Interviewer: The target is an isochorismatase from Pseudoalteromonas, possibly a single domain of it: MSKLNETEIKKQLSDLMPFHQGEIHDSDNLIALGLDSMSILKLLNQWRSRGADVSFSALVEEPTLAAWKNKLLS

The starting binder is an antibody Fv: VH: EVHLQQSGPELVKPGASVKMSCKTSGYTFTYYVMHWMKQSHGKSLEWIGGILPLYGATTYNQKFKVRATLTVGRSSSTAYMDLRSLTSEDSAVYYCVRLDLEEEEHINVWGAGTTVTVSS VL: DIVLTQSPGSLTVSLGQRATISCRASESLDFYGLNYLHWYQQKPGQSPKLLIYRASHLSFGIPARFNGSGSGTDFALTINPVEADDVATYFCQQSVDSTLTFGGGTKLEIK

Modelled complex:
């Protein structure tokens, strides 16, 4: 797999949030939009397999696309 | 050391409610989902639901959603499960479980279980 | 819900032999190349103990004679060689879906 990018992150989030319609905006609270914690863990596992260095606690403390992009894509 | 201390056994009559507890130590309680499992004697496990304490966000198995309520006491690092309208089919051991399958820090910790007996 | 079907329901083997337990899922357990199927051991009167996570990874402190394999919908737990301490019931469990489900269990006995 190549480097993780924003398009991939949005696709993965969309796949895990089947009841959410429309675009995921940078400031949206992903947990409020329906992303459950097991899905966050699965994403984290996949992202770490591609070299991401981020913790579960860091993701849930700031559960926004903006914060996650900053931690993942630096 | 992660530890989950479950409340003691319950003997109740049909139609009653029970509220059991799972006191945690050895980790940051608010960051990790607490799961609850049911195991009837000699049977497999059934997942009841999970709660993320930081937000109080819950996910329930639809089979239990009407009768089970998961809550937390954040200041006491304790998870609770309230199970209502009990029948003999609810006689089981109930486990609290931290399921953490992160690649670097794999933690899967079970409480010792709370035995609930529903008798007439 | 994703149904996990274990076979056999019970298994009797001699010490030192191989035991193989199957778990078949009603839907794929794959999520971006990772398979979210886990194996547990439970001895009477005890809580379940994780053996294998994500199909093939040994949990901390689990001996290498336990081996997990498979992908998609078909998975296996192999114990080789079987030792006396392995007398237990074994469960598979999936976490690819928001609703977690378990297999029906396989009881391992030694003759």
């Amino acid at each position: 797999m190549s480097k993780l990018n924003e398009t991939e992150i949005k696709k993965q989030l969309s796949d895990l949030m089947p009841f959410h319609q429309g675009e995921i905006h940078d400031s949206d609270n992903l947990i409020a939009l329906g992303l459950d914690s097991m899905s966050i863990l699965k994403l984290l596992n996949q992202w770490r397999s591609r070299g991401a260095d981020v913790s579960f606690s860091a993701l849930v403390e700031e559960p926004t696309l903006a914060a996650w992009k900053n931690k993942l894509l630096s | 050391e992660v530890h989950l201390q479950q409340s003691g056994p319950e003997l109740v009559k049909p139609g009653a409610s029970v509220k059991m507890s799972c006191k945690t130590s050895g980790y940051t309680f608010t960051y990790y989902v607490m799961h609850w499992m049911k195991q009837s004697h000699g049977k497999s496990l059934e997942w009841i639901g999970g709660i993320l304490p930081l937000y109080g966000a819950t996910t329930y198995n639809q089979k239990f959603k009407v009768r089970a309520t998961l809550t937390v006491g954040r200041s006491s690092s304790t998870a609770y499960m309230d199970l209502r309208s009990l029948t003999s089919e609810d006689s089981a051991v109930y486990y609290c479980v931290r399921l953490d399958l992160e690649e670097e820090e794999h933690i899967n910790v079970w409480g010792a279980g709370t035995t609930v007996t529903v008798s007439s | 819900d994703i149904v996990l079907t274990q076979s056999p329901g019970s298994l009797t083997v001699s010490l030192g032999q191989r035991a193989t337990i199957s778990c078949r899922a009603s839907e794929s357990l794959d999520f971006y190349g990772l398979n979210y199927l886990h194996w547990y051991q439970q001895k009477p009167g005890q809580s379940p103990k994780l053996l294998i996570y994500r199909a093939s990874h040994l949990s901390f402190g689990i001996p290498a004679r336990f081996n997990g394999s498979g992908s998609g919908t078909d998975f296996a737990l192999t114990i080789n060689p079987v030792e006396a301490d392995d007398v237990a019931t074994y469960f598979c469990q999936q976490s690819v879906d928001s609703t977690l489900t378990f297999g029906g269990g396989t009881k391992l006995e030694i003759k």

Where do they meet?

Designer: On a mostly helical surface. The heavy chain covers target I31, M38 and residues from F56 to P63, while the light chain gathers around target K42. Binder residues always carry the label heavy or light, and unlabelled ones are the target's. Numbering runs sequentially along each chain. Every structure and outcome here is a computed prediction, with no assay behind it.

Interviewer: What comes of heavy L to E at position 101 with light V to D at position 96?

Designer: Computed binding goes up, making this candidate the reference for comparison and further substitutions. Light D96 keeps its backbone hydrogen bond to K42 and adds a salt bridge. Heavy E101 rests against L41, where leucine had no steady partner. Either substitution could be responsible.

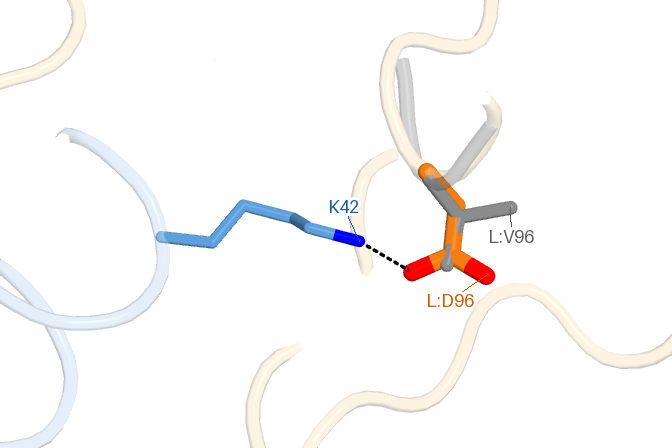
Light V to D at position 96 beside K42, with the old side chain gray, the new orange and the target blue. Throughout, dashed lines are the polar contacts of just the one model drawn; the text follows the consensus of the predictions, so the two can differ.

Interviewer: And heavy E to L at position 101, light Y to L at position 32 and light R to K at position 54?

Designer: Predicted affinity is far lower. Light L32 still meets Q12 and Q46 but has no hydroxyl to bond with D15, and heavy L101 loses L41. Light position 54 only grazes N45 either way.

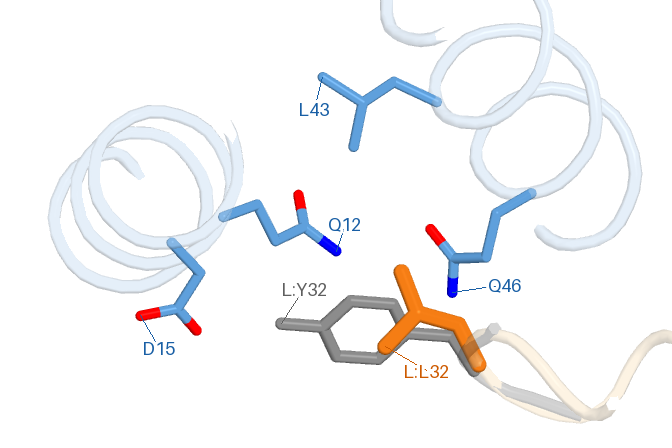
Light Y to L at position 32, with Q12, D15, L43 and Q46.

Interviewer: What about heavy L to Q at position 54 with light Y to S at position 32?

Designer: The predicted effect is strongly negative. Light S32 loses Q12 and D15 and scarcely reaches Q46, while heavy Q54 only brushes V60, which leucine covered. Both chains appear to give up useful packing.

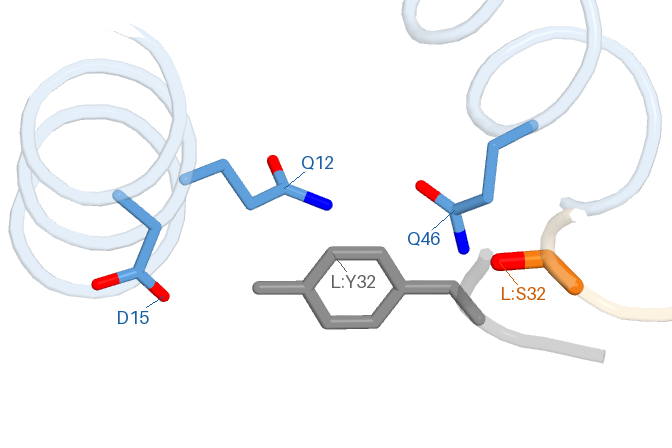
Light Y to S at position 32, with Q12, D15 and Q46.

Interviewer: Suppose light Y to S at position 32 comes with heavy L to Y at position 52.

Designer: Computed binding drops sharply. Heavy Y52 makes fuller contact with I31 and reaches V60, but heavy L54 loses V60, and the serine again sheds most of the contacts of light Y32.

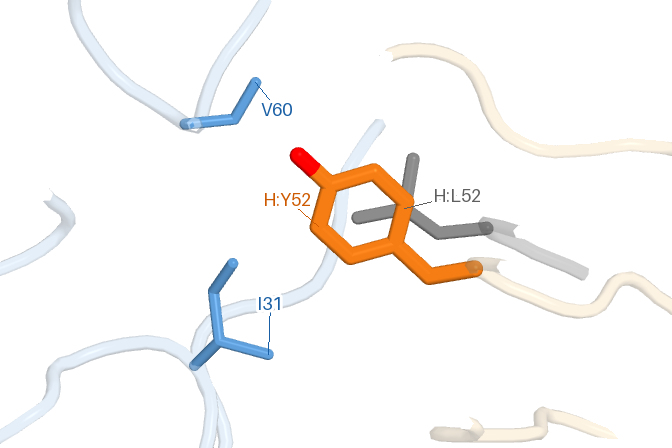
Heavy L to Y at position 52, with I31 and V60.

Interviewer: How about light F to Y at position 31 and light S to Y at position 95?

Designer: That candidate is predicted to bind far worse. Light Y31 adds Q46, and light Y95 settles against M38 and K42, which serine only skimmed. Light Y36 loses a hydrogen bond to N45, but the contacts hardly explain so large a drop.

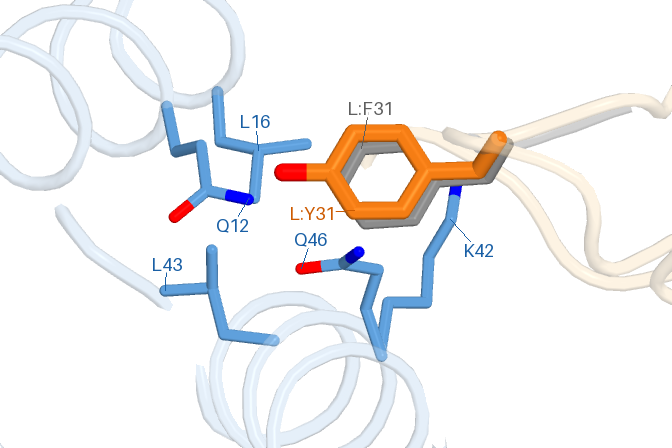
Light F to Y at position 31, with L16, K42, L43 and Q46.

Interviewer: And heavy Y to H at position 32 with heavy E to D at position 102?

Designer: Predicted affinity is about level, so the reference stays. Heavy H32 loses the tyrosine's contact with F56, while heavy D102 turns a faint contact with R48 into a salt bridge. The two may cancel.

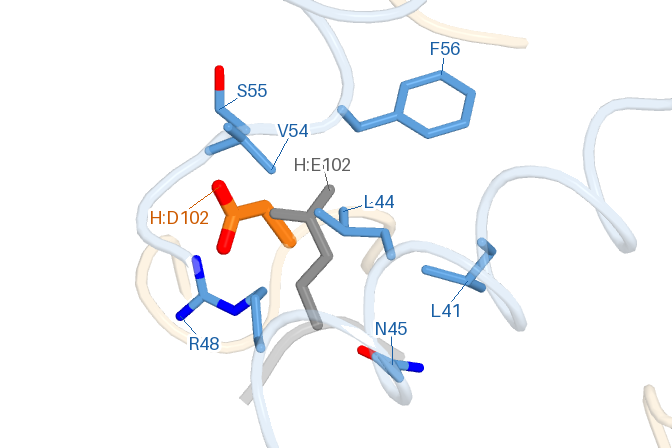
Heavy E to D at position 102, with N45, R48, S55 and F56.

Interviewer: What follows from heavy L to A at position 54 and light L to R at position 34?

Designer: Computed binding goes down. Alanine seems too short to reach V60, and light R34 keeps N45 but loses Q46. Hydrogen bonds from heavy Y31 to E61 and light Y32 to D15 also disappear.

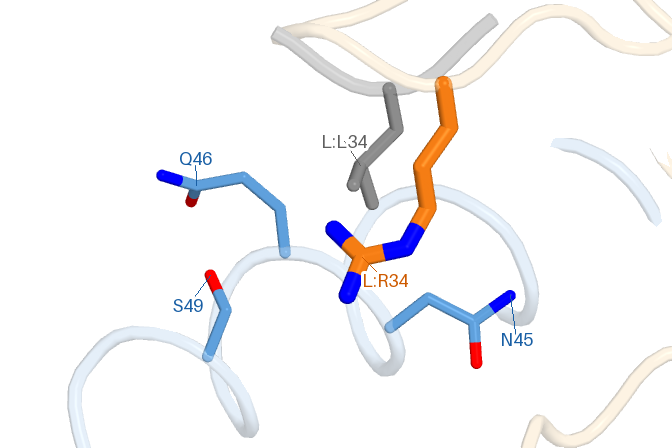
Light L to R at position 34, with N45, Q46 and S49.

Interviewer: Take light Y to R at position 32 and light D to R at position 96.

Designer: Predicted affinity falls steeply. Light R32 forms a salt bridge with D15, but light R96 forfeits the one with K42. Placing a positive charge beside that lysine is a plausible cost.

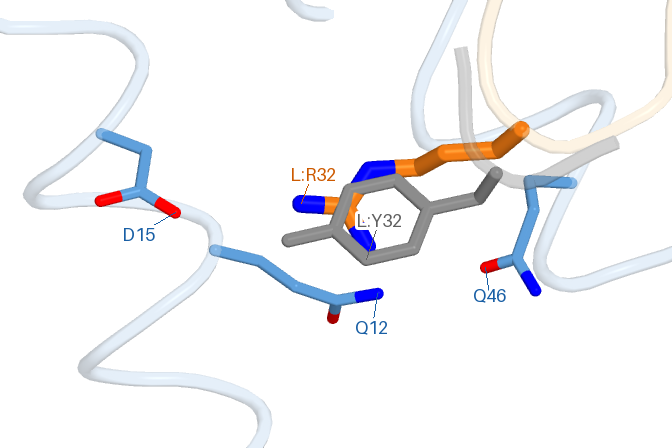
Light Y to R at position 32, with Q12, D15 and Q46.

Interviewer: What about heavy Y to W at position 55 with light L to F at position 34?

Designer: The predicted effect is positive, and this becomes the reference. Heavy W55 retains I31, P63 and the hydrogen bond to the V60 backbone. Light F34 adds S49 to N45 and Q46. The larger side chains may cover these surfaces more fully. Light Y32 loses its bond to D15, so that bond looks dispensable.

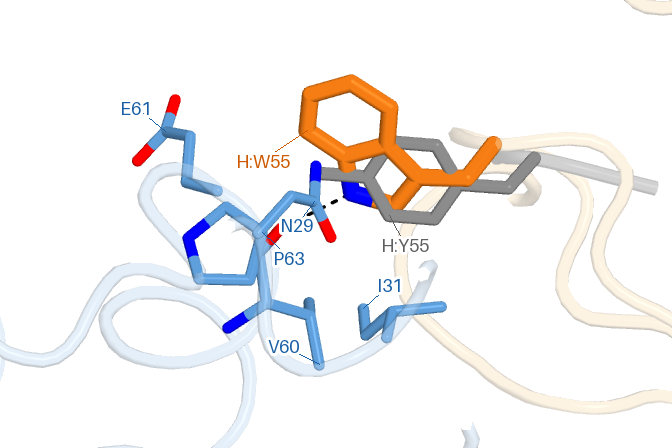
Heavy Y to W at position 55, with I31, V60 and P63.

Interviewer: And heavy E to D at position 102 with light D to Q at position 97?

Designer: Computed binding hardly moves, and neither is kept. Heavy D102 preserves the R48 salt bridge but loses F56. Light position 97 goes from no steady contact to brushing M38.

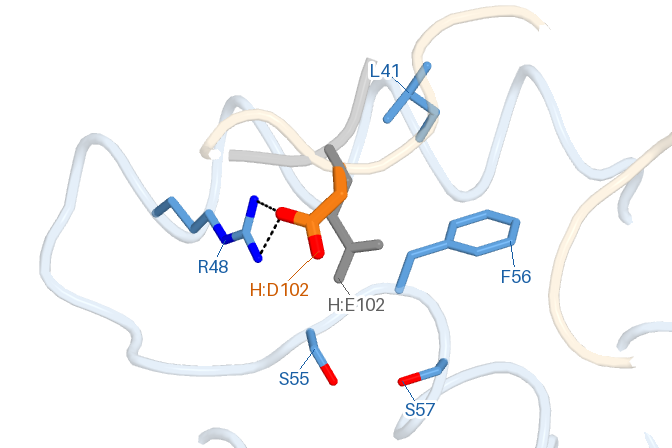
Heavy E to D at position 102, with R48, S55 and F56.

Interviewer: What if heavy E to D at position 102 accompanies light H to N at position 57?

Designer: The predicted effect is neutral, leaving the reference in place. Here the aspartate keeps the glutamate's contacts with both R48 and F56. Light position 57 has no lasting contact in either form.

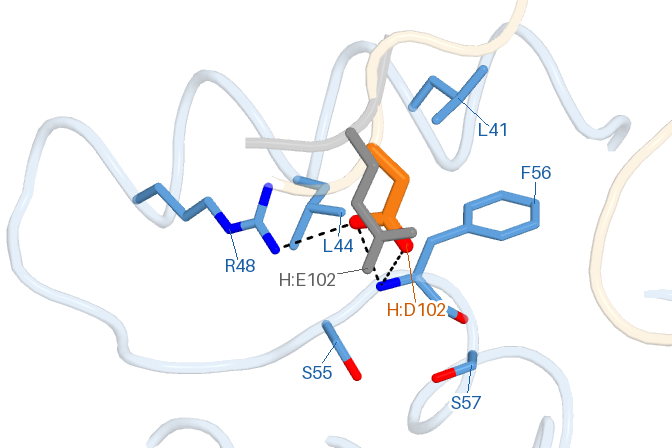
Heavy E to D at position 102, with L44, R48 and F56.

Interviewer: How do heavy Y to R at position 31 and light F to P at position 34 fare?

Designer: Predicted affinity is much lower. Heavy R31 trades a hydrogen bond with E61 for a salt bridge, but light P34 loses N45, Q46 and S49. Proline may distort the loop, since light F31 also leaves K42 and L43.

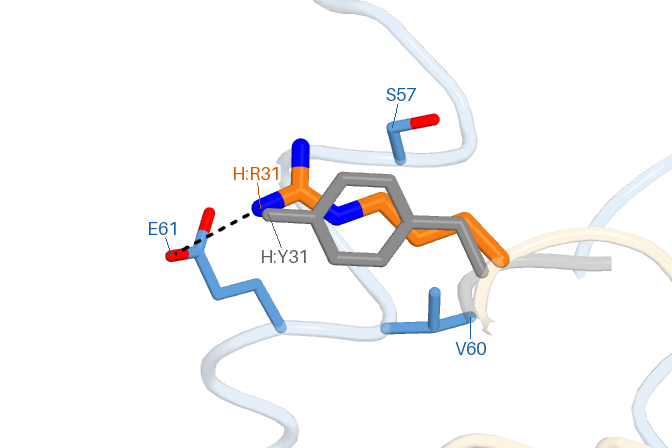
Heavy Y to R at position 31, with S57, V60 and E61.

Interviewer: Consider heavy V to T at position 33, heavy E to D at position 102 and light L to V at position 29.

Designer: This candidate is predicted to bind better, and all three enter the reference. Heavy T33 hydrogen-bonds to S37, which valine simply lay against, and heavy E101 gains an S37 bond and contact with M38. Heavy D102 keeps the same partners, and light V29 has none. Threonine's hydroxyl is a plausible cause, though no candidate isolates it.

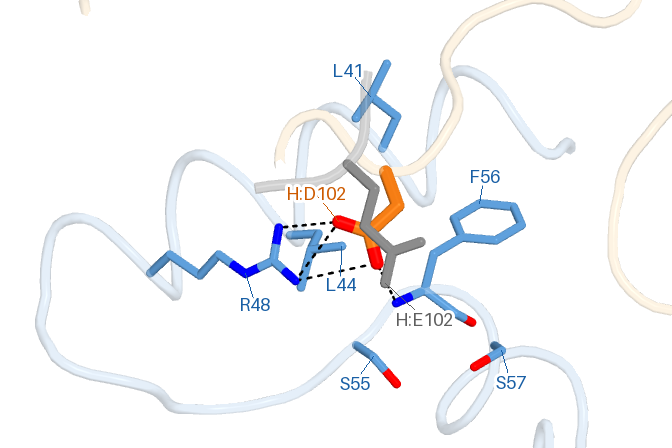
Heavy E to D at position 102, with L41, R48 and F56.

Interviewer: And heavy L to Y at position 52, light F to D at position 31 and light Y to S at position 36?

Designer: Computed binding falls a long way. Heavy Y52 gains contacts, including bonds to the L35 and S37 backbones, but heavy T33 loses its S37 bond. Light D31 abandons L16 and L43, hydrophobic residues that probably suit a charge poorly. Light S36 loses K42 and the N45 bond.

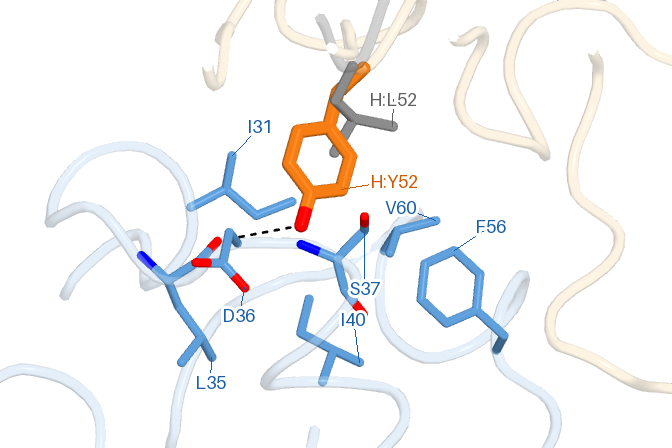
Heavy L to Y at position 52, with I31, L35, S37 and I40.

Interviewer: In the light chain, what about Y to S at position 32, Y to W at position 36 and R to Y at position 54?

Designer: The predicted effect is heavily negative. Light S32 loses Q12. Light W36 spreads over L41, K42 and N45, while the N45 hydrogen bond passes to light Y54. Heavy E101 also loses S37 and M38.

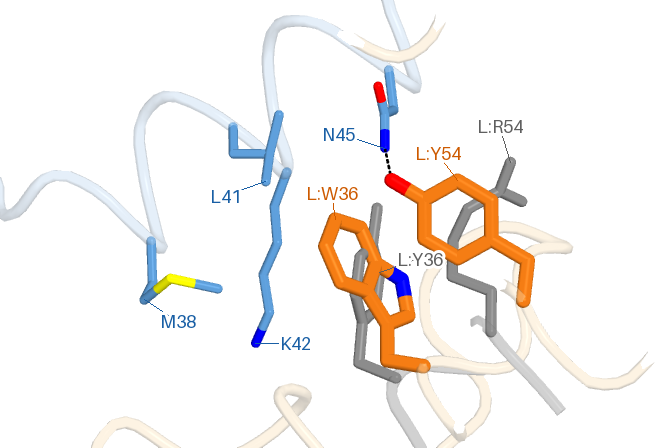
Light Y to W at position 36 and R to Y at position 54, with M38, L41, K42 and N45.

Interviewer: What comes of heavy E to L at position 101 with light F to L at position 34?

Designer: Predicted affinity is lower with these reversions. Heavy L101 gives up the S37 bond and contact with M38 and F56, and light L34 no longer reaches S49.

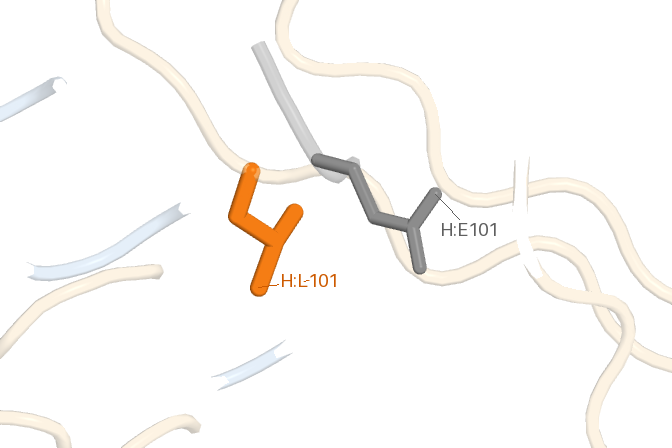
Heavy E to L at position 101, with the old binder laid onto the new pose.

Interviewer: And heavy L to Y at position 52 with light Y to I at position 36?

Designer: It is predicted to bind worse. Heavy Y52 again bonds to the L35 and S37 backbones, perhaps at the expense of heavy E101, which loses S37 and M38. Light I36 keeps K42, but its side chain cannot hydrogen-bond to N45.

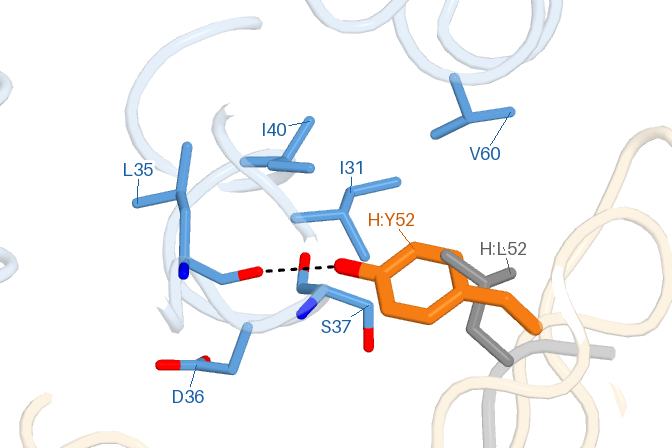
Heavy L to Y at position 52, with L35, S37, I40 and V60.

Interviewer: How about heavy Y to G at position 31 with light Y to V at position 36?

Designer: Computed binding goes far down. Glycine has no side chain to lay against S57 and E61, and light V36 retains K42 without the N45 bond. Heavy Y32 loses F56 and heavy L54 loses V60, suggesting a wider shift.

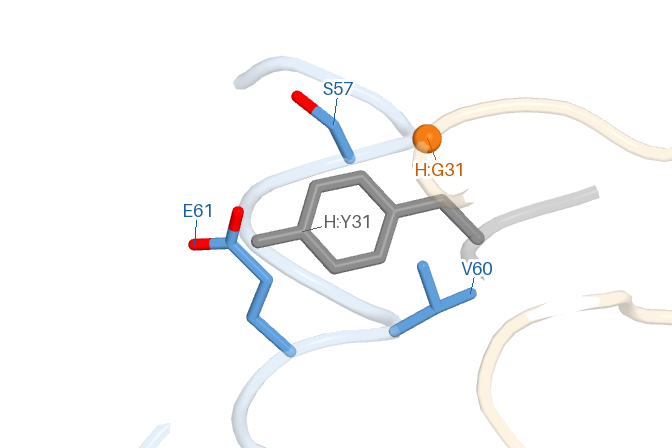
Heavy Y to G at position 31, with S57, V60 and E61.

Interviewer: Which candidate comes out best overall?

Designer: The one combining heavy T33, W55, E101 and D102 with light V29, F34 and D96. It has a confidently modelled interface and is predicted to bind far better than the start: VH: EVHLQQSGPELVKPGASVKMSCKTSGYTFTYYTMHWMKQSHGKSLEWIGGILPLWGATTYNQKFKVRATLTVGRSSSTAYMDLRSLTSEDSAVYYCVRLDEDEEEHINVWGAGTTVTVSS VL: DIVLTQSPGSLTVSLGQRATISCRASESVDFYGFNYLHWYQQKPGQSPKLLIYRASHLSFGIPARFNGSGSGTDFALTINPVEADDVATYFCQQSDDSTLTFGGGTKLEIK

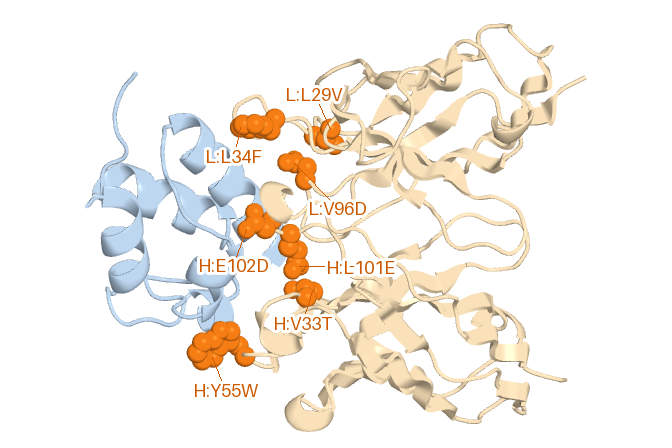
The final complex, with the target pale blue, the binder pale orange and side chains that differ from the start as orange spheres.

Interviewer: So what does this target want from a binder?

Designer: The predictions favor acids facing its positive charges: light D96 at K42, and heavy E104 plus either acid at heavy position 102 at R48. They also favor hydrogen-bonding partners for S37, supplied by heavy T33 and E101.

Around those, they favor broad aromatic packing. Light F31 covers L16, K42 and L43, light Y32 meets Q12 and Q46, light F34 spans N45 and S49, and light Y36 lies on K42 while bonding to N45. Heavy Y31 and Y32 cover S57, E61 and F56, heavy W55 meets I31 and P63, and heavy L52 and L54 share V60.

Because substitutions come in groups, individual preferences remain inferences. Still, the predictions argue against removing the light-chain rings, putting a positive charge beside K42, or making heavy L54 small or polar. Tyrosine at heavy position 52 adds contacts yet appears only in candidates with lower predicted affinity, so weigh each new contact against those lost around it.